The target was a DUF4124 domain-containing protein from a Legionellales bacterium.

Target sequence: MNIKFSNLVLFSFLTILAFSNNSNARIKCWTNSEGNKECGDKIPPEYTQQGYKELDKRGLVRDEKEKIKTGAELEEAKKQAAEIRKEKEKKRNQQAYDKMLLETYTSVDEIKIARDERINAVQSTIKLTRKRIIKLQYQLDDELLNSNDNNESDKIKSLKDQVSINEVFINKKIDEQEEIKKSYTEYIERFKKLKGYK

Starting binder sequence: MNREQRARLEARLERLQEAMAEGASPTAIRRALRALMEVIEELALAFGPEDEELMEEVREVLRELERRSPPPFRETIRIYLEALR

In silico complex, binder last:
Amino acid sequence: MNIKFSNLVLFSFLTILAFSNNSNARIKCWTNSEGNKECGDKIPPEYTQQGYKELDKRGLVRDEKEKIKTGAELEEAKKQAAEIRKEKEKKRNQQAYDKMLLETYTSVDEIKIARDERINAVQSTIKLTRKRIIKLQYQLDDELLNSNDNNESDKIKSLKDQVSINEVFINKKIDEQEEIKKSYTEYIERFKKLKGYK
Amino acid sequence: MNREQRARLEARLERLQEAMAEGASPTAIRRALRALMEVIEELALAFGPEDEELMEEVREVLRELERRSPPPFRETIRIYLEALR
Repeated sequence: MNIKFSNLVLFSFLTILAFSNNSNARIKCWTNSEGNKECGDKIPPEYTQQGYKELDKRGLVRDEKEKIKTGAELEEAKKQAAEIRKEKEKKRNQQAYDKMLLETYTSVDEIKIARDERINAVQSTIKLTRKRIIKLQYQLDDELLNSNDNNESDKIKSLKDQVSINEVFINKKIDEQEEIKKSYTEYIERFKKLKGYK
Repeated sequence: MNREQRARLEARLERLQEAMAEGASPTAIRRALRALMEVIEELALAFGPEDEELMEEVREVLRELERRSPPPFRETIRIYLEALR
């Protein structure tokens, strides 16, 4: 990575896009009227109400359609399926979160350094915004000293609004620093559990 | 910005780029990034309206670093860009 001031040298990296030609070869398997297994791209309409399986291109079951259920059977099956989906989603979310932590960080110390880096970046935002407010306040004071006492100019109103907007911004950034501390505390606690630390 | 300040900025940027190119540890890359940002912050606090062209150069460098950086460093750089708005 070569980046220079005054003359940006733009390096064009040739990105080789590997296009995978994914065949959508979903195979459905059902039981025909003679009791024999048949497979094909489309299930014949006369068999759609019985259960069938969908296979991927490797022959592994991708999906399974059960026979049509009625009344109370349908409602109980829906409830059980919803509970299973909820549990699977929870496990997937936890696994993704744990994978993110283990791939991003190698130690608790690294998590703490990353936390401090982000807090410092937000602190720089606050400092520079305070400088901006100080400049606006000097401009406001100068306008007030030179103003006609008969009315408040649109510039004075604009300067007051700009100060207020920047003060709100600072308060939001202070809150962001607290959220960073909270999030990184959670990262550290989970990371310790994953690594077996106390 | 005077000549010495520019040399400091360019030295810190070069150090960060070297750390990334040689595959330094994440901690070493974070230290180099912090060192660069400390100089940028110092300059931004000292800049007046006459320095806008130079400030835009700094913003352009940070945008390029953001594009080239892995996600954890990218987020920190984005926060600094907001500071220089």

Every structure and effect reported here was computed from a predicted interface, and none was measured.

## Step 1: E82W

Binder E82, in helix 4, lay against target F169 and formed a salt bridge with target K173. Introduced into the binder, E82W gave a far lower predicted affinity. The variant could not be placed reliably on the target. Losing the charge pair, adding a bulky ring, or both may have been responsible. The starting sequence remained the working design.

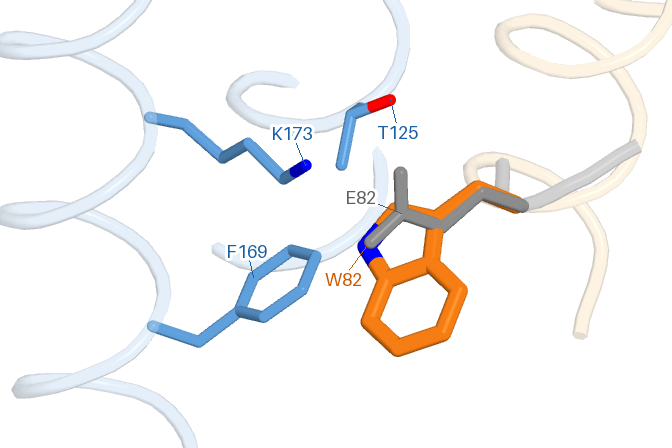
E82W near target T125, F169 and K173, with the old side chain gray, the new one orange and target residues blue. Dashes in these pictures mark polar contacts in a single prediction; some don't hold up in repeat predictions, and the text doesn't count them.

## Step 2: V58I

Binder V58, in helix 3, rested on target F5. V58I left the predicted stability of the complex about the same. Isoleucine only grazed F5, and three backbone hydrogen bonds to target K131 disappeared elsewhere. The extra carbon apparently offered nothing, and valine stayed.

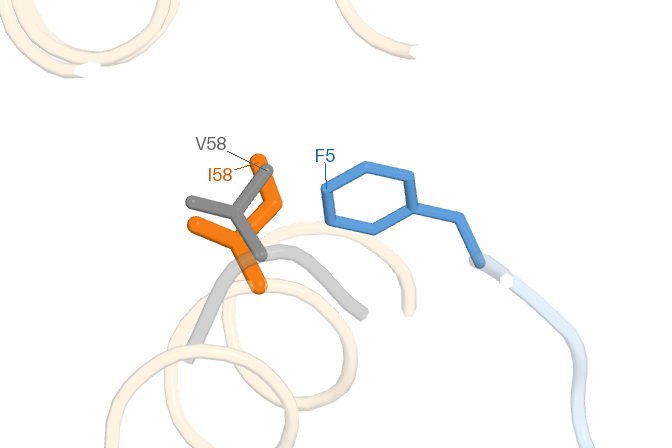
V58I beside target F5.

## Step 3: R6A

Binder R6, in helix 1, lightly touched target F5 and S6. R6A pushed predicted binding downward and was dropped. Alanine just reached target M1. Elsewhere, binder P72 met target T104, but contacts with target S124, K131 and R132 were lost, and binder E82 neared the like-charged target E176. The cost may therefore have been indirect.

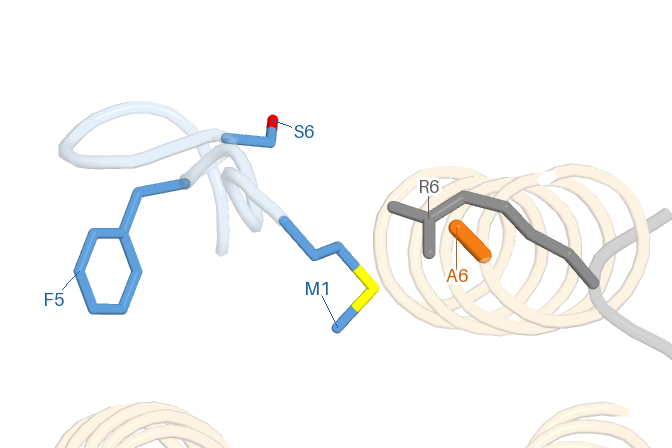
R6A with target M1, F5 and S6.

## Step 4: A83G

Binder A83, in helix 4, sat against target T125. Swapped into the working design, A83G greatly boosted predicted binding and was carried forward. Glycine made a backbone hydrogen bond to target R132, and binder L45 gained one to target K135. Binder E41 moved its packing from target S124 to L128 and lost its salt bridge with K127. Glycine usually costs helix stability, but removing the methyl group here probably let the backbone settle closer to the target.

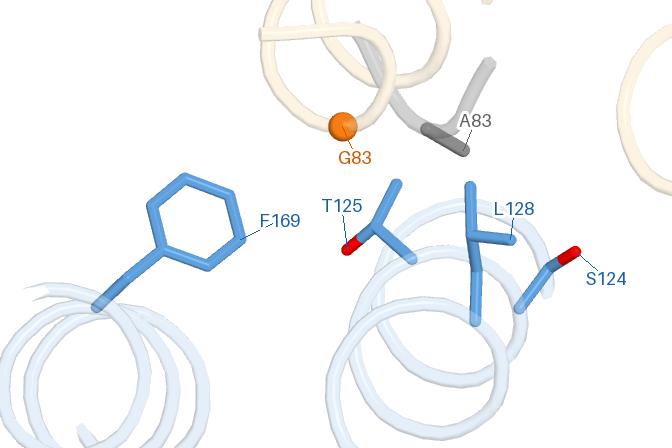
A83G among target S124, T125, L128 and F169.

## Step 5: E4R

Binder E4, in helix 1, had no consistent contact with the target. With E4R, predicted binding stayed about that of the working design. The pose shifted, but arginine found no steady partner either, which may explain why reversing the charge mattered little. The change was not kept.

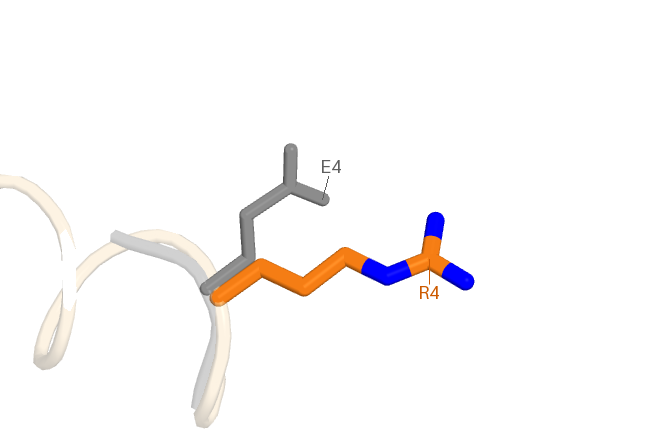
E4R, with no target residue near enough to be drawn.

## Step 6: E41L

Binder E41, in helix 2, hydrogen-bonded to target S124 and leaned on L128. The prediction placed E41L far below the working design, so glutamate stayed. No reliable pose emerged. A leucine side chain cannot hydrogen-bond, which suggested that this site needed more than hydrophobic packing.

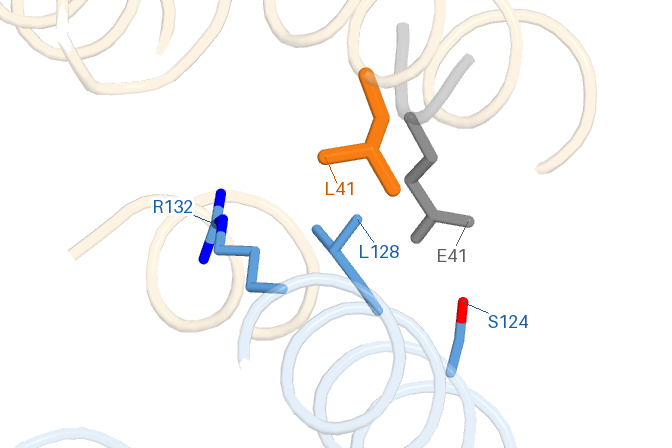
E41L laid onto the earlier design's pose, with target S124, L128 and R132.

## Step 7: L84F

Binder L84, in helix 4, brushed target L128 and R132. Introducing L84F roughly conserved the predicted affinity. The ring settled on L128, while binder E41 left that residue and regained its salt bridge with target K127, and binder L45 lost its bond to target K135. Gains and losses may have cancelled, and leucine was retained.

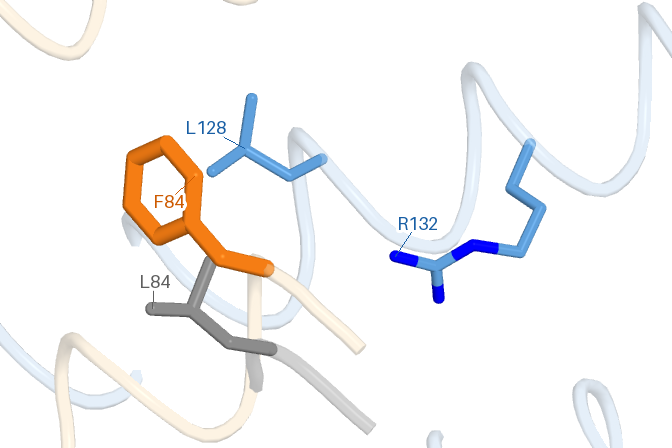
L84F beside target L128 and R132.

## Step 8: F47Y

Binder F47, in the loop after helix 2, made glancing contact with target K135. F47Y left the modelled complex about as stable as before and was set aside. Although the pose moved, tyrosine also only skimmed K135, its hydroxyl apparently adding nothing useful.

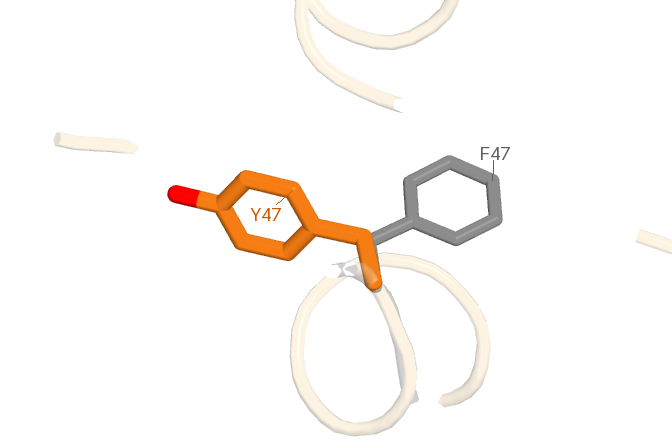
F47Y, with the old binder laid onto the new pose and no target residue near enough to be drawn.

## Step 9: T76V

Binder T76, in helix 4, was in faint contact with target E117, R118 and A121. T76V pushed predicted binding upward and joined A83G in the working design. Valine packed against E117 and R118, probably because a methyl suited the hydrocarbon stems of those charged side chains better than a hydroxyl did. The pose also shifted, with binder I40 replacing L45 against target L128 and binder E41 gaining a backbone hydrogen bond to target K131, so the benefit may not have been purely local.

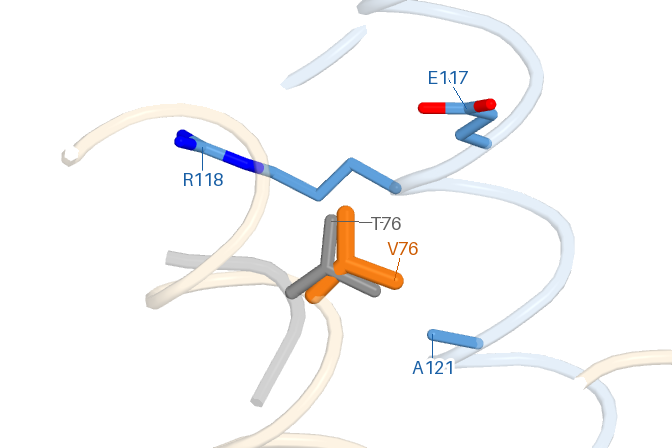
T76V with target E117, R118 and A121.

## Step 10: E41D

Binder E41 now lay against target S124 and L128, with a hydrogen bond to S124, a salt bridge to K127 and a backbone bond to K131. Swapped into the working design, E41D severely impaired predicted binding and was discarded. In a shifted pose, aspartate kept only the S124 hydrogen bond, and binder I40 and A44 lost contacts too. Together with E41L, this suggested that the site needed both the carboxylate and the reach of glutamate.

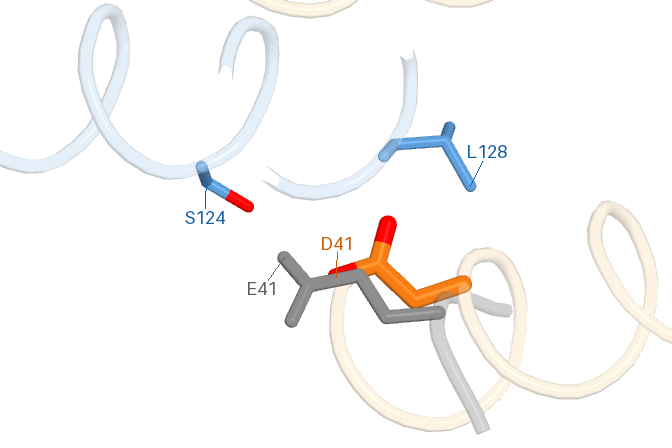
E41D near target S124 and L128, with the old binder laid onto the new pose.

## Step 11: R78M

Binder R78, in helix 4, sat near another positive charge, target K173. Relative to the working design, predicted binding held about level with R78M. Methionine made no lasting contact, and binder E75 was no longer close to target E176. Neither like-charge pairing seemed to have cost much, and the change was not adopted.

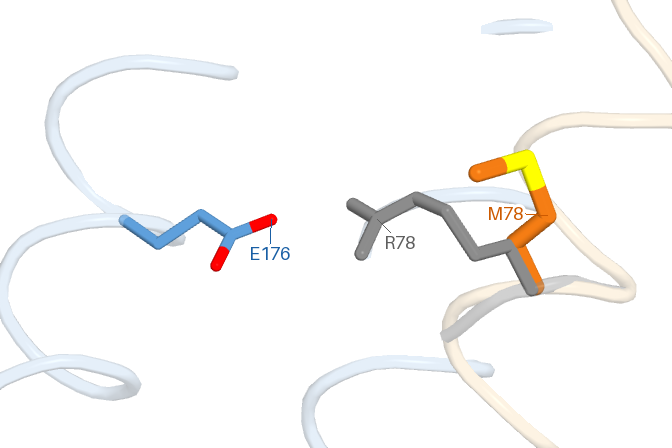
R78M near target E176.

## Step 12: R85N

The binder's last residue, R85, hydrogen-bonded to target T129 and N166 and lay against F169 and the like-charged R132. The prediction put R85N level with the working design. Asparagine made only a backbone hydrogen bond to R132. Relief of repulsion may have offset the lost contacts, or they may have contributed little. Arginine stayed.

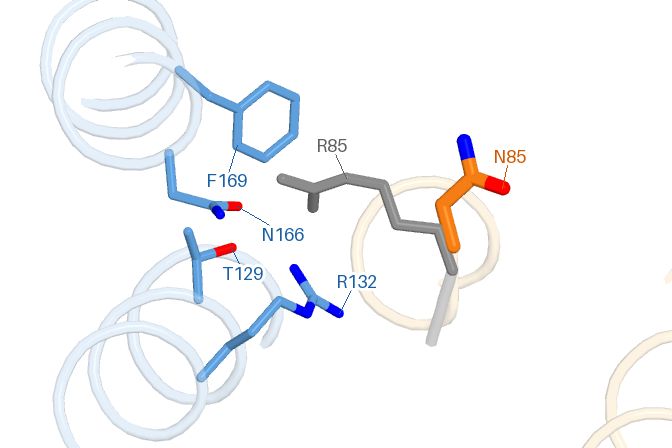
R85N among target T129, R132, N166 and F169.

## Step 13: R78H

Binder R78 still lay close to target K173. Introduced in its place, histidine gave much the same predicted affinity and was not kept. Like methionine, it found no steady partner, suggesting that this position contributed little.

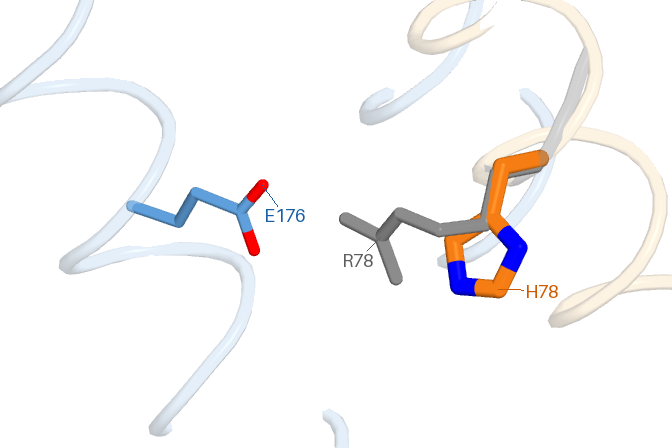
R78H near target E176.

## Step 14: G83L

Binder G83 met target R132 through a backbone hydrogen bond. G83L was predicted to destabilize the complex sharply, and glycine was retained. Leucine kept that bond and added packing against target S124, T125 and L128, but binder I40 and A44 lost their contacts with target L128, K131 and K135, although A44 picked up L128. With glycine also ahead of alanine, bulk here probably disturbed the seating of the binder.

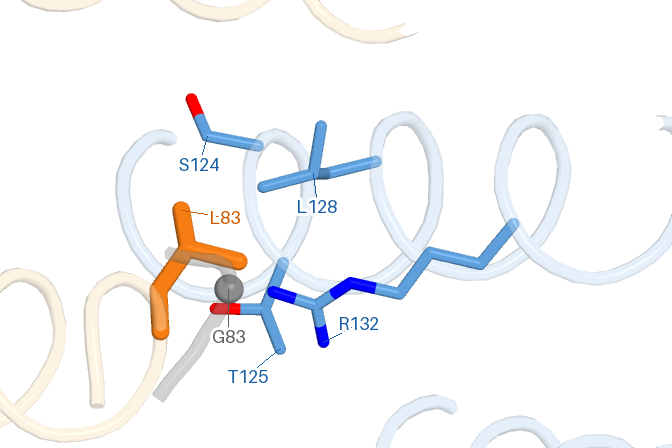
G83L among target S124, T125, L128 and R132.

## Step 15: Y80M

Binder Y80, in helix 4, rested on target A121 and S124. Y80M moved predicted binding in no clear direction and was left out. Methionine touched only A121, so the aromatic ring and its S124 contact appeared dispensable.

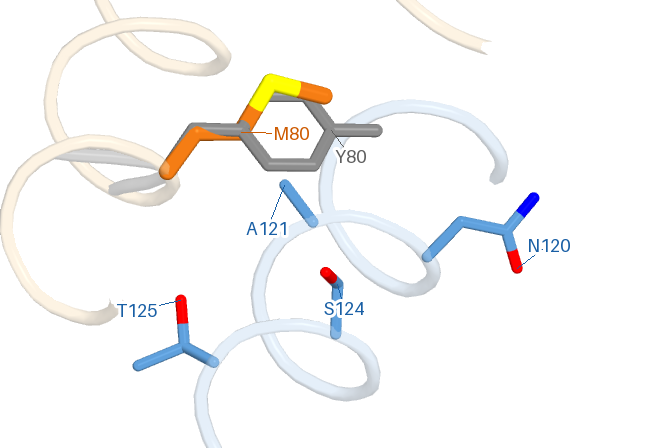
Y80M with target N120, A121, S124 and T125.

## Step 16: F73H

Binder F73, in helix 4, grazed target E117. Swapping in histidine did not appreciably alter predicted binding. The new ring was just as marginal against E117, probably too peripheral for its polarity to matter. Phenylalanine stayed.

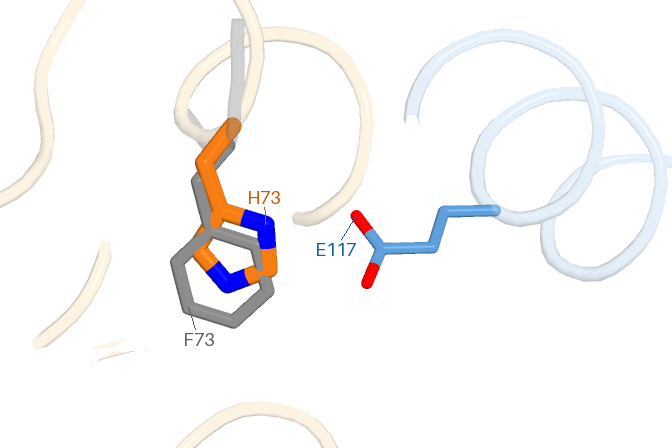
F73H beside target E117.

## Step 17: R30H

Binder R30, in helix 2, lay along target E117 and formed a salt bridge with it. Predicted binding persisted about unchanged with R30H. Histidine kept the packing and made a hydrogen bond to E117, which may have stood in for the charge pair. The change was not carried forward.

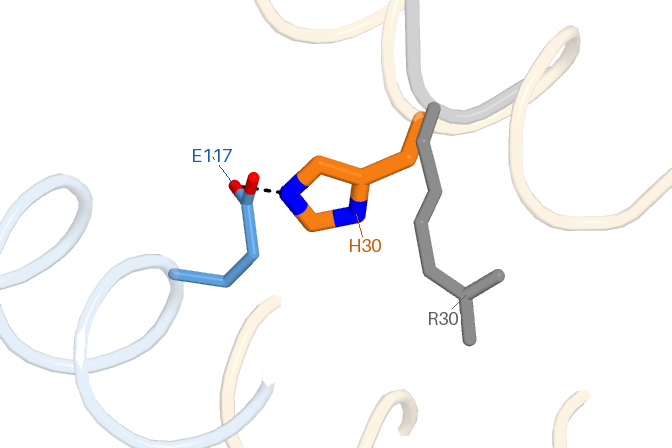
R30H beside target E117.

## Step 18: E42R

Binder E42, in helix 2, only just reached target K131. E42R came out level with the working design in the prediction and was not kept. Arginine likewise only brushed K131, probably too loosely for the reversed charge to matter.

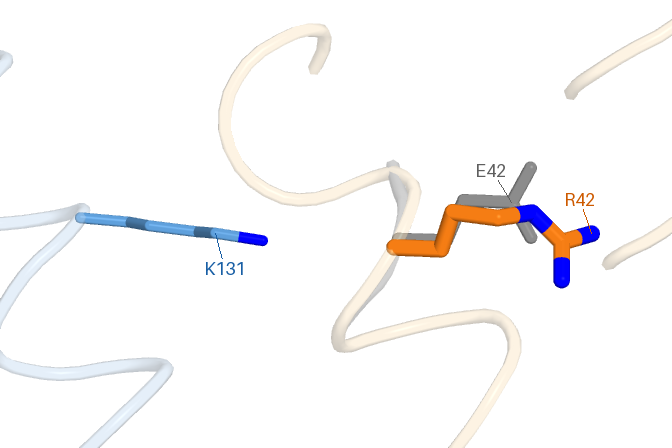
E42R beside target K131.

## The final design

The best design carried A83G and T76V. It was predicted to bind far better than the starting design, with a confidently modelled interface.

Final binder sequence: MNREQRARLEARLERLQEAMAEGASPTAIRRALRALMEVIEELALAFGPEDEELMEEVREVLRELERRSPPPFREVIRIYLEGLR

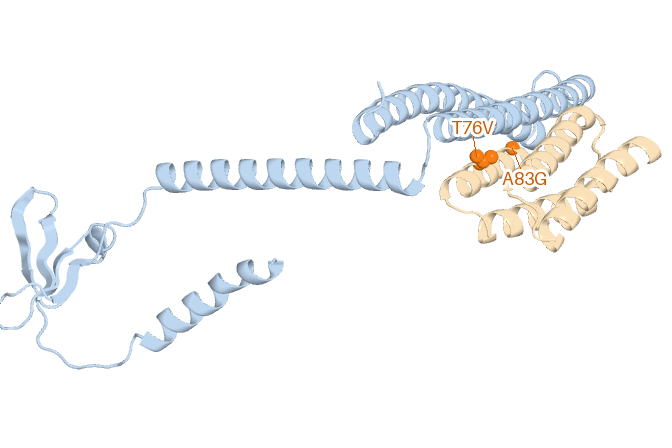
The whole final complex, with the target pale blue, the binder pale orange and the changes A83G and T76V as orange spheres.

## What the predictions favored

The predictions favored binder helices 2 and 4 lying against a helical surface of the target, mainly E117 to K135, supported by N166, F169 and K173. At binder position 83 they preferred glycine, bonded through the backbone to target R132. At position 76 they preferred valine to the more polar threonine against target E117 and R118. Position 41 called for a full-length glutamate reaching target S124 and K127, and at position 82 a glutamate paired with target K173 far outperformed tryptophan, the only alternative tried. Binder I40, A44, L45, P72, E75 and I79 supplied further packing but were never varied.

Binder positions 4, 30, 42, 47, 58, 73, 78, 80, 84 and 85 tolerated the changes tried without clear gain. The predictions argued against bulk at 83, a shorter or nonpolar side chain at 41, tryptophan at 82 and, for less evident reasons, alanine at 6.